Tuning a minibinder against a Micromonosporaceae O-methyltransferase

Target O-methyltransferase sequence: MDARLAYELAELNANMSDVERLVTLHWGLSSVLRANVAGDVVEVGCNAGYTSVWLATTMRALAPERELVLFDSFAGMPPPGELDTHLPEGECLASAEQVEQNFRSRDLPMPRVVAGWFDETLAELPQRICFGYLDGDHYRSIQLSLEQVWPRLEPGGLLVIDDYCDLSRNERAWDGLPGVKKACDEFFAGTDHVVEVVPGTSDLTLGYVYKPTSDGGPR

Starting minibinder sequence, 91 residues: MKRDDDEELDALLDTMEKAFLKNRRPRRSGPGNEDDLIEFLQETKEKLEKMLENEEDEEIRALLKFFIRFLEQIIDEVERFKRREEDEDED

Predicted starting complex, target first:
Amino acid sequence: MDARLAYELAELNANMSDVERLVTLHWGLSSVLRANVAGDVVEVGCNAGYTSVWLATTMRALAPERELVLFDSFAGMPPPGELDTHLPEGECLASAEQVEQNFRSRDLPMPRVVAGWFDETLAELPQRICFGYLDGDHYRSIQLSLEQVWPRLEPGGLLVIDDYCDLSRNERAWDGLPGVKKACDEFFAGTDHVVEVVPGTSDLTLGYVYKPTSDGGPR
Amino acid sequence: MKRDDDEELDALLDTMEKAFLKNRRPRRSGPGNEDDLIEFLQETKEKLEKMLENEEDEEIRALLKFFIRFLEQIIDEVERFKRREEDEDED
């Protein structure tokens, strides 16, 4: 793992918990790639592509034949719902040109970039996914991501879900985006799937869930 | 100097990757595998705690603390899985 790149990307985002997030993403992605879980890698909500660069660096080392597919509106955040008390409409504006520049400047294979709102673009998801990073922030964005990504996730694949806050399991978590956990709770209701929390040393707010393999079978 | 810190950090991150990889997969009810995994994770945690005692670089210290907390969470996950299997077998 390229530790210097992790700190460089964290400085560009001006957030120290970004290093812990990047390390977790590397471990999660490495785990499914080394286990030969089939499918491609997706990020839903890629913004300017700093996390995307990190994922691509891991893929170049472990599975250069797989595709990285990135989704973003490139028009900022959608109108917030009742649970979206942070990040007003239009925030987090980025461009596909920024993504392309970040990849080109680092001599990385160019990802497939799908621009537009998730209710329209997620139809472009790969048929088979080994790893998904869900970073849409708002309740509706995460809901759509789960509905479209989970069915395409291969057995043994992994979802990592940004801003998944459960203060009972991580007292340091940031609770500014409560819609993320709510979308997960509703989607996995009545199943044996559990989103696990990643405890940071600061306010890292991140969850993950593996899809069981066919050998493990549903419970 | 900074180069030596980078090598130590990379080795630490590789150790943690192995710990996470050992934990990941779906599990069939297998006798004793959870106990062996818990022991490995606890030994890894102890090594990191010892490294933390001697580490002076604040960035490396912060990552060691994160890794220790993450190992504690993984150990708890494996222990919860183990107890759930025991309860099901006894029912």
């Amino acid at each position: 793992m390229d530790a210097r790149l992790a700190y460089e990307l964290a400085e560009l985002n001006a957030n120290m918990s970004d290093v812990e997030r990047l390390v977790t993403l590397h471990w999660g992605l490495s785990s499914v790639l080394r286990a030969n879980v089939a499918g491609d890698v997706v990020e839903v909500g890629c913004n300017a592509g700093y996390t995307s660069v990190w994922l691509a660096t891991t893929m170049r080392a472990l599975a250069p034949e797989r595709e990285l597919v990135l989704f973003d509106s490139f028009a900022g955040m959608p109108p917030p719902g009742e649970l979206d008390t942070h990040l007003p409409e239009g925030e987090c504006l980025a461009s596909a040109e920024q993504v392309e520049q970040n990849f080109r400047s680092r001599d990385l294979p160019m990802p497939r970039v799908v621009a537009g709102w998730f209710d329209e673009t997620l139809a472009e998801l790969p048929q088979r996914i080994c790893f998904g990073y869900l970073d849409g922030d708002h309740y509706r964005s995460i809901q759509l991501s789960l509905e479209q990504v989970w069915p395409r996730l291969e057995p043994g694949g992994l979802l990592v879900i940004d801003d998944y806050c459960d203060l009972s399991r991580n007292e340091r978590a940031w609770d500014g985006l409560p819609g993320v956990k709510k979308a997960c709770d509703e989607f996995f209701a009545g199943t044996d799937h559990v989103v696990e929390v990643v405890p940071g040393t600061s306010d890292l707010t991140l969850g993950y869930v593996y899809k069981p393999t066919s050998d493990g079978g549903p419970r | 100097m900074k180069r030596d810190d980078d090598e130590e950090l990379d080795a630490l991150l590789d150790t943690m990757e192995k710990a996470f990889l050992k934990n990941r997969r779906p599990r069939r009810s297998g006798p004793g595998n959870e106990d062996d995994l818990i022991e490995f994770l606890q030994e890894t945690k102890e090594k990191l705690e010892k490294m933390l005692e001697n580490e002076e670089d604040e960035e490396i210290r912060a990552l060691l603390k994160f890794f220790i907390r993450f190992l504690e969470q993984i150990i708890d996950e494996v222990e919860r899985f183990k107890r759930r299997e025991e309860d099901e077998d006894e029912d």

The site combined a helical surface of the target, around Trp27, with a neighbouring strand and loop running from Glu196 to Leu204. The binder's helix 1 lay along the helical part, while its helix 3 reached across both. All structures and binding effects described here were computed, and only experiments could confirm them.

1. M16F/F70I/Q73L changed the binder's Met16 and Phe70, which both touched target Trp27, and Gln73, which rested on target Pro199. The variant ranked lower than the starting design. It had no reliable modelled placement, so the loss could not be traced to any one mutation.

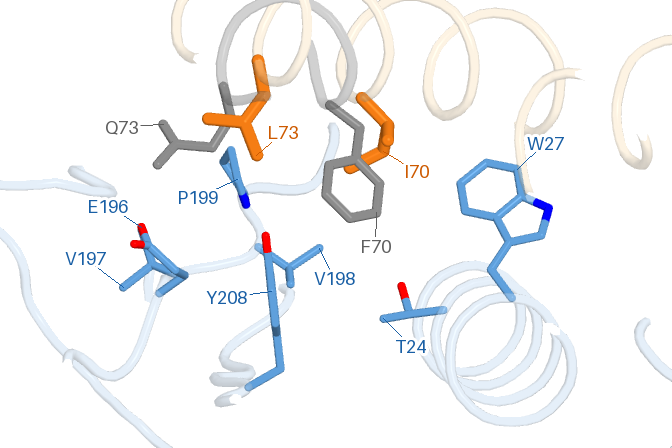
F70I and Q73L near target Trp27, Val198 and Pro199, with old side chains in gray, new ones in orange and target residues in blue. Dashes in these pictures mark polar contacts in a single prediction; the text goes by what most predictions agree on, which may be fewer bonds.

2. F66D/F67Y/E77D altered helix 3, where Phe66 and Phe67 lay against target Trp27 and Glu77 hydrogen-bonded to target Tyr208. The set was predicted to impair binding, and its contacts were uncertain. Putting a charged aspartate among largely nonpolar neighbours was one plausible cost.

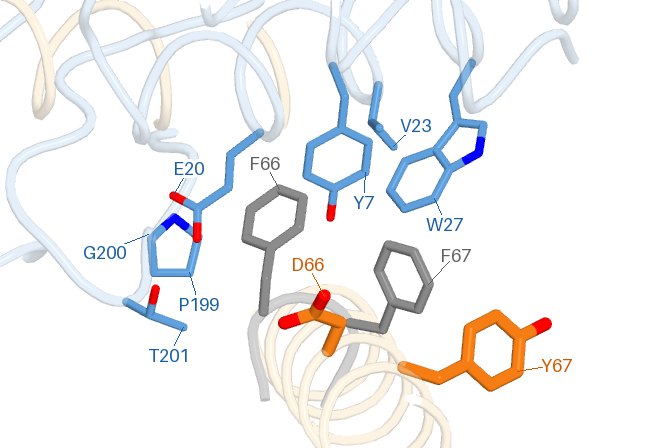
F66D and F67Y, overlaid on the earlier design's pose, near target Glu20, Val23 and Trp27.

3. L9F/M16F/R69K replaced Leu9, which touched target Ala3, Met16 beside target Trp27, and Arg69, which hydrogen-bonded to the backbone of target Gly200. This combination ranked lower and gave no dependable pose. The added rings may have crowded helix 1 against the target, though neither was tested alone.

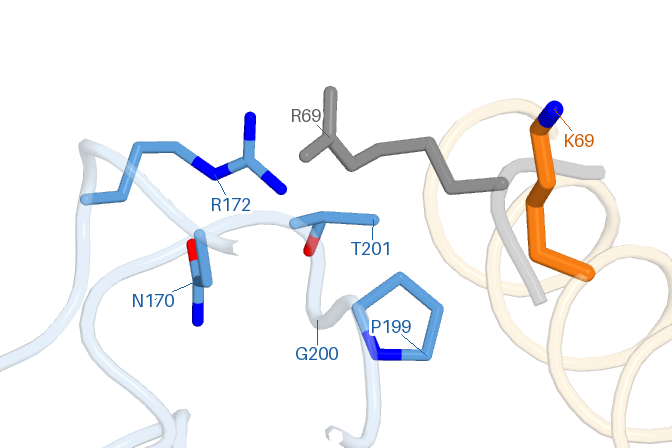
R69K near target Arg172, Pro199 and Gly200.

4. R69L exchanged only the arginine, which contacted target Pro199 and Gly200 and sat near target Arg172. It was predicted to improve binding and became the current lead. Leu69 settled against target Thr201, and binder Met1 reached target Tyr7. Relieving the repulsion between the arginines probably outweighed the lost hydrogen bond.

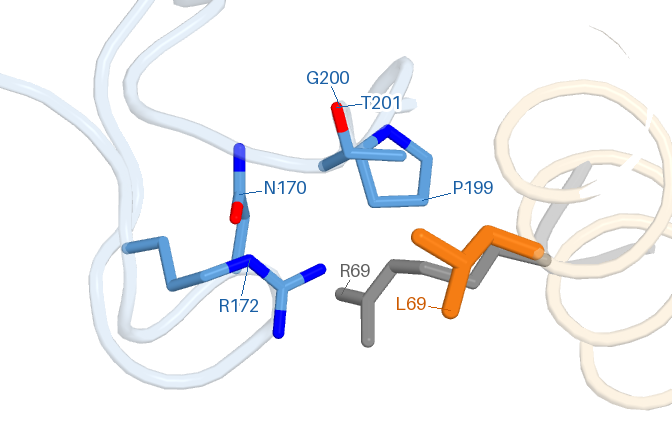
R69L near target Arg172, Pro199 and Thr201.

5. E17D/E59D/F66I changed Glu17, salt-bridged to target Arg34, Glu59, which lay on target Tyr7, and Phe66, nestled among target Glu20, Trp27, Val198, Gly200 and Leu204. The variant ranked far lower than the current lead and could not be placed with confidence. The shorter acids may have fallen short of their partners, or isoleucine may have filled the ring's space poorly.

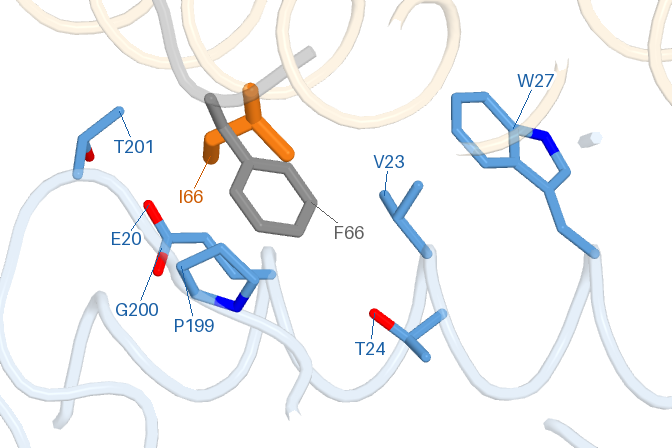
F66I near target Glu20, Trp27 and Gly200.

6. E77I replaced a glutamate that hydrogen-bonded to target Tyr208 while lying against the similarly charged target Glu196. The mutation was predicted to be deleterious. Ile77 still touched Glu196, but the hydrogen bond was gone, as were contacts from binder Met1 and Asp10. Here the polar interaction seemed worth more than relief from repulsion.

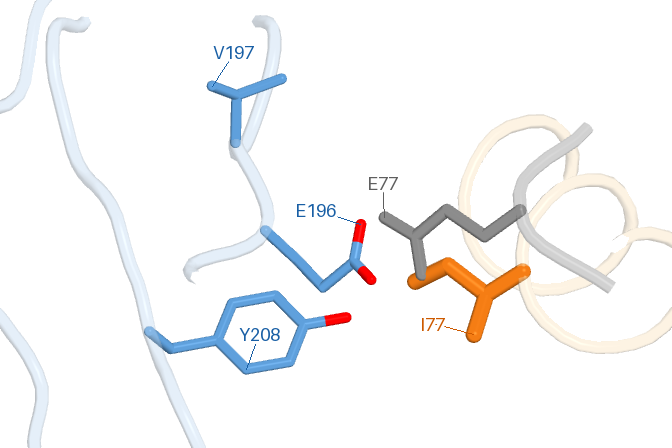
E77I near target Glu196, Val197 and Tyr208.

7. K65S shortened a lysine that only grazed target Thr201. It ranked lower. Ser65 was equally peripheral, and binder Asp10 lost its hydrogen bond to the backbone of target Ala3. The local contacts did not explain the result.

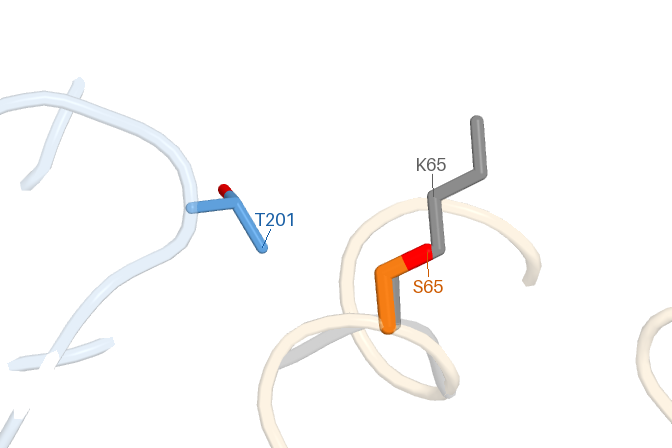
K65S beside target Thr201.

8. F70K put lysine in place of a ring that sat against target Thr24, Trp27, Val198 and Tyr208. It was predicted to impair binding severely, and no trustworthy pose emerged. This mostly hydrophobic patch probably offered little to compensate for burying a charge and losing the ring's packing.

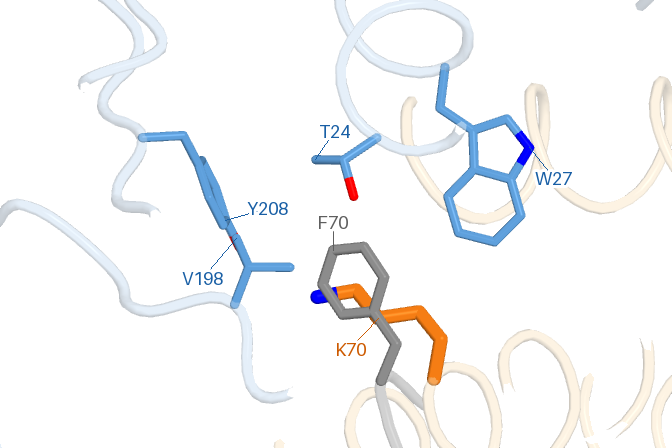
F70K among target Thr24, Trp27, Val198 and Tyr208.

9. P26N/F66Y/E77L changed Pro26, a loop residue with no consistent target contact in the current lead, Phe66 beside target Trp27, and Glu77, the partner of target Tyr208. The variant ranked far lower, with its placement unresolved. Leucine could not supply the glutamate's hydrogen bond, and the tyrosine hydroxyl may have fitted poorly, but the effects could not be separated.

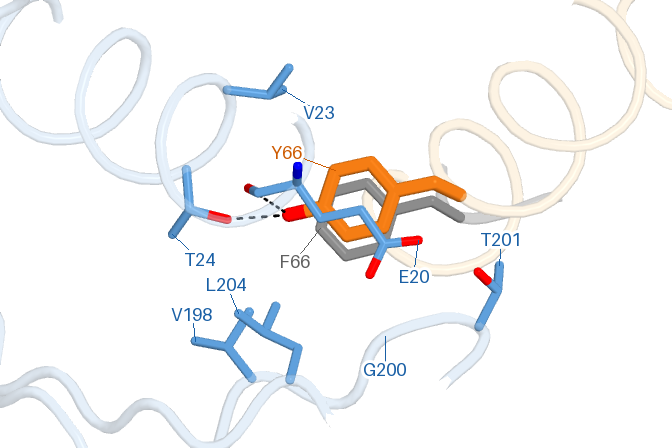
F66Y near target Glu20, Val198, Gly200 and Leu204.

10. M1L/K65R/F70Y altered binder Met1 on target Tyr7, Lys65 at the edge of target Thr201, and Phe70 in its hydrophobic patch. Together they were predicted to be deleterious. Leu1 added contacts with target Ala3 and Arg4, Arg65 stayed marginal, and Tyr70 lost touch with target Thr24. Binder Asp10, Leu13 and Glu17 also lost contacts, suggesting that helix 1 sat less well.

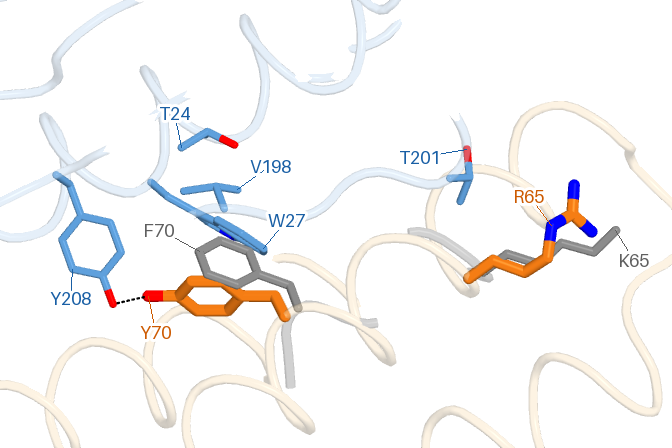
F70Y and K65R near target Thr24, Trp27, Thr201 and Tyr208.

11. M16G removed a side chain that leaned on target Trp27. The design ranked far higher and became the current lead. Gly16 hardly reached the tryptophan, but binder Leu13 gained a backbone hydrogen bond to it, and both Leu13 and Glu17 now packed against target His26. Some contacts with target Tyr7 and Arg34 were lost. Glycine usually destabilizes helices, but here it probably let helix 1 settle closer to the target.

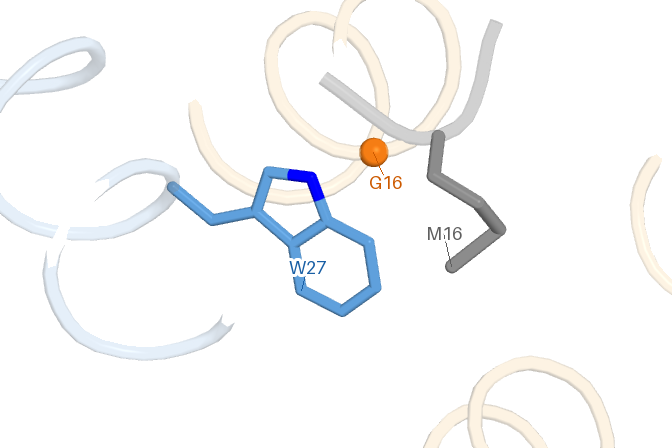
M16G beside target Trp27.

12. D14E/A62K/L69I changed Asp14 and Ala62, neither in regular contact with the target, and Leu69, which by then lay along target Pro199, Gly200 and Thr201. The set was predicted to be beneficial and was carried forward as the current lead. Glu14 stayed off the interface, Lys62 reached Thr201, and Ile69 kept Pro199 and Thr201. The new lysine contact may have helped, as may a regained contact between binder Leu21 and target Arg34.

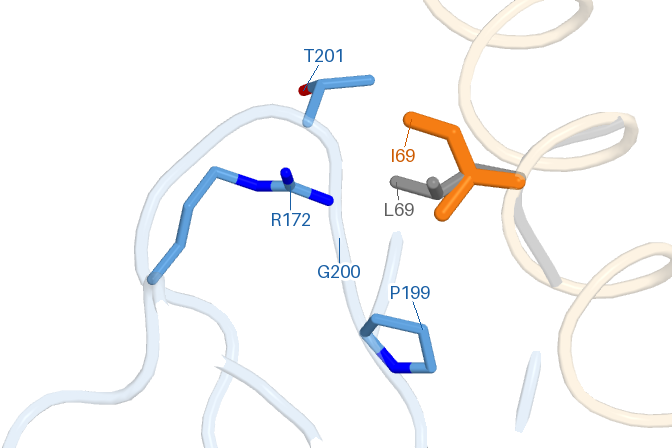
L69I near target Pro199, Gly200 and Thr201.

13. F20W/R24F/E59H replaced Phe20 on target Trp27, Arg24, which hydrogen-bonded to the backbone of target Gly156, and Glu59, which was salt-bridged to target Arg4. The variant ranked lower. Trp20 touched more of the target and hydrogen-bonded to its Tyr210, but Phe24 lacked the bond to Gly156, and His59 traded the salt bridge for a hydrogen bond. Those polar losses may have outweighed the extra packing.

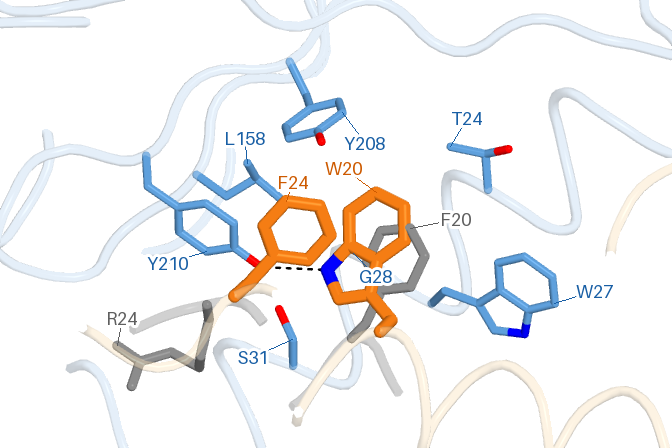
F20W and R24F near target Trp27, Ser31, Tyr208 and Tyr210.

14. I69L restored leucine where isoleucine touched target Pro199 and Thr201. It was predicted to be neutral, and the current lead kept Ile69. Leu69 rested on Thr201 alone. Either side chain apparently sufficed, which suggested that the gain in trial 12 came from D14E, A62K or both.

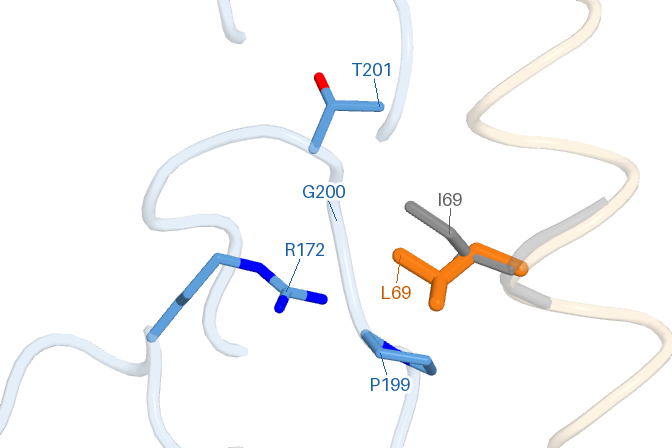
I69L near target Pro199, Gly200 and Thr201.

15. D10N removed the charge from an aspartate that lay near target Asp2 and hydrogen-bonded to the backbone of target Ala3. The variant ranked about the same and was not kept. Asn10 preserved the hydrogen bond, so the repulsion it removed had probably been minor.

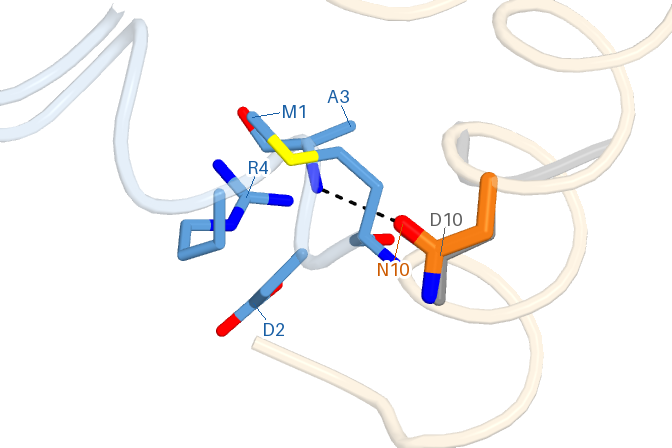
D10N near target Asp2, Ala3 and Arg4.

The best design was the one from trial 12. It carried D14E/M16G/A62K/R69I relative to the start, ranked far higher, and had a confidently predicted interface.

Final sequence: MKRDDDEELDALLETGEKAFLKNRRPRRSGPGNEDDLIEFLQETKEKLEKMLENEEDEEIRKLLKFFIIFLEQIIDEVERFKRREEDEDED

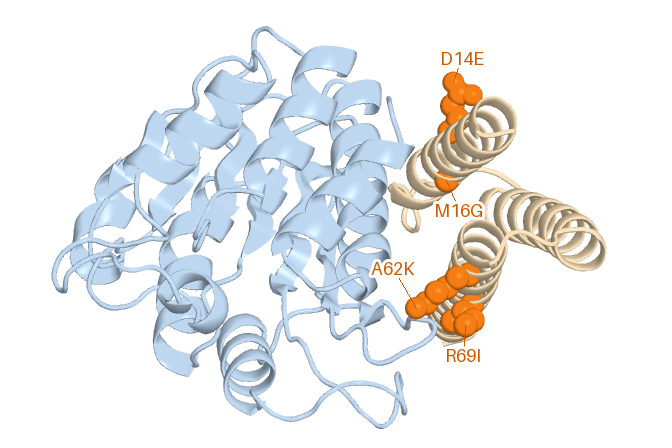
The whole final complex, with the target in pale blue, the binder in pale orange and side chains that differ from the start as orange spheres.

For this target, the predictions favored a hydrophobic core around target Trp27, built from binder Leu13, Phe20, Phe66, Phe67 and Phe70, with glycine at position 16 apparently leaving room for a close approach. Lysine at 70 was strongly disfavored. Every variant that replaced Phe66 or Phe70, or put phenylalanine at 16, ranked lower, although most carried other mutations too. At binder position 69, near target Arg172, the predictions preferred leucine or isoleucine to arginine.

Around that core, the favored design kept its polar links: binder Glu17 to target Arg34, Arg24 to the target's Gly156 backbone, Glu59 to target Arg4, and Glu77 to target Tyr208. Only Glu77 among these was tested alone, but the predictions gave no support for shortening these side chains or trading them for nonpolar bulk.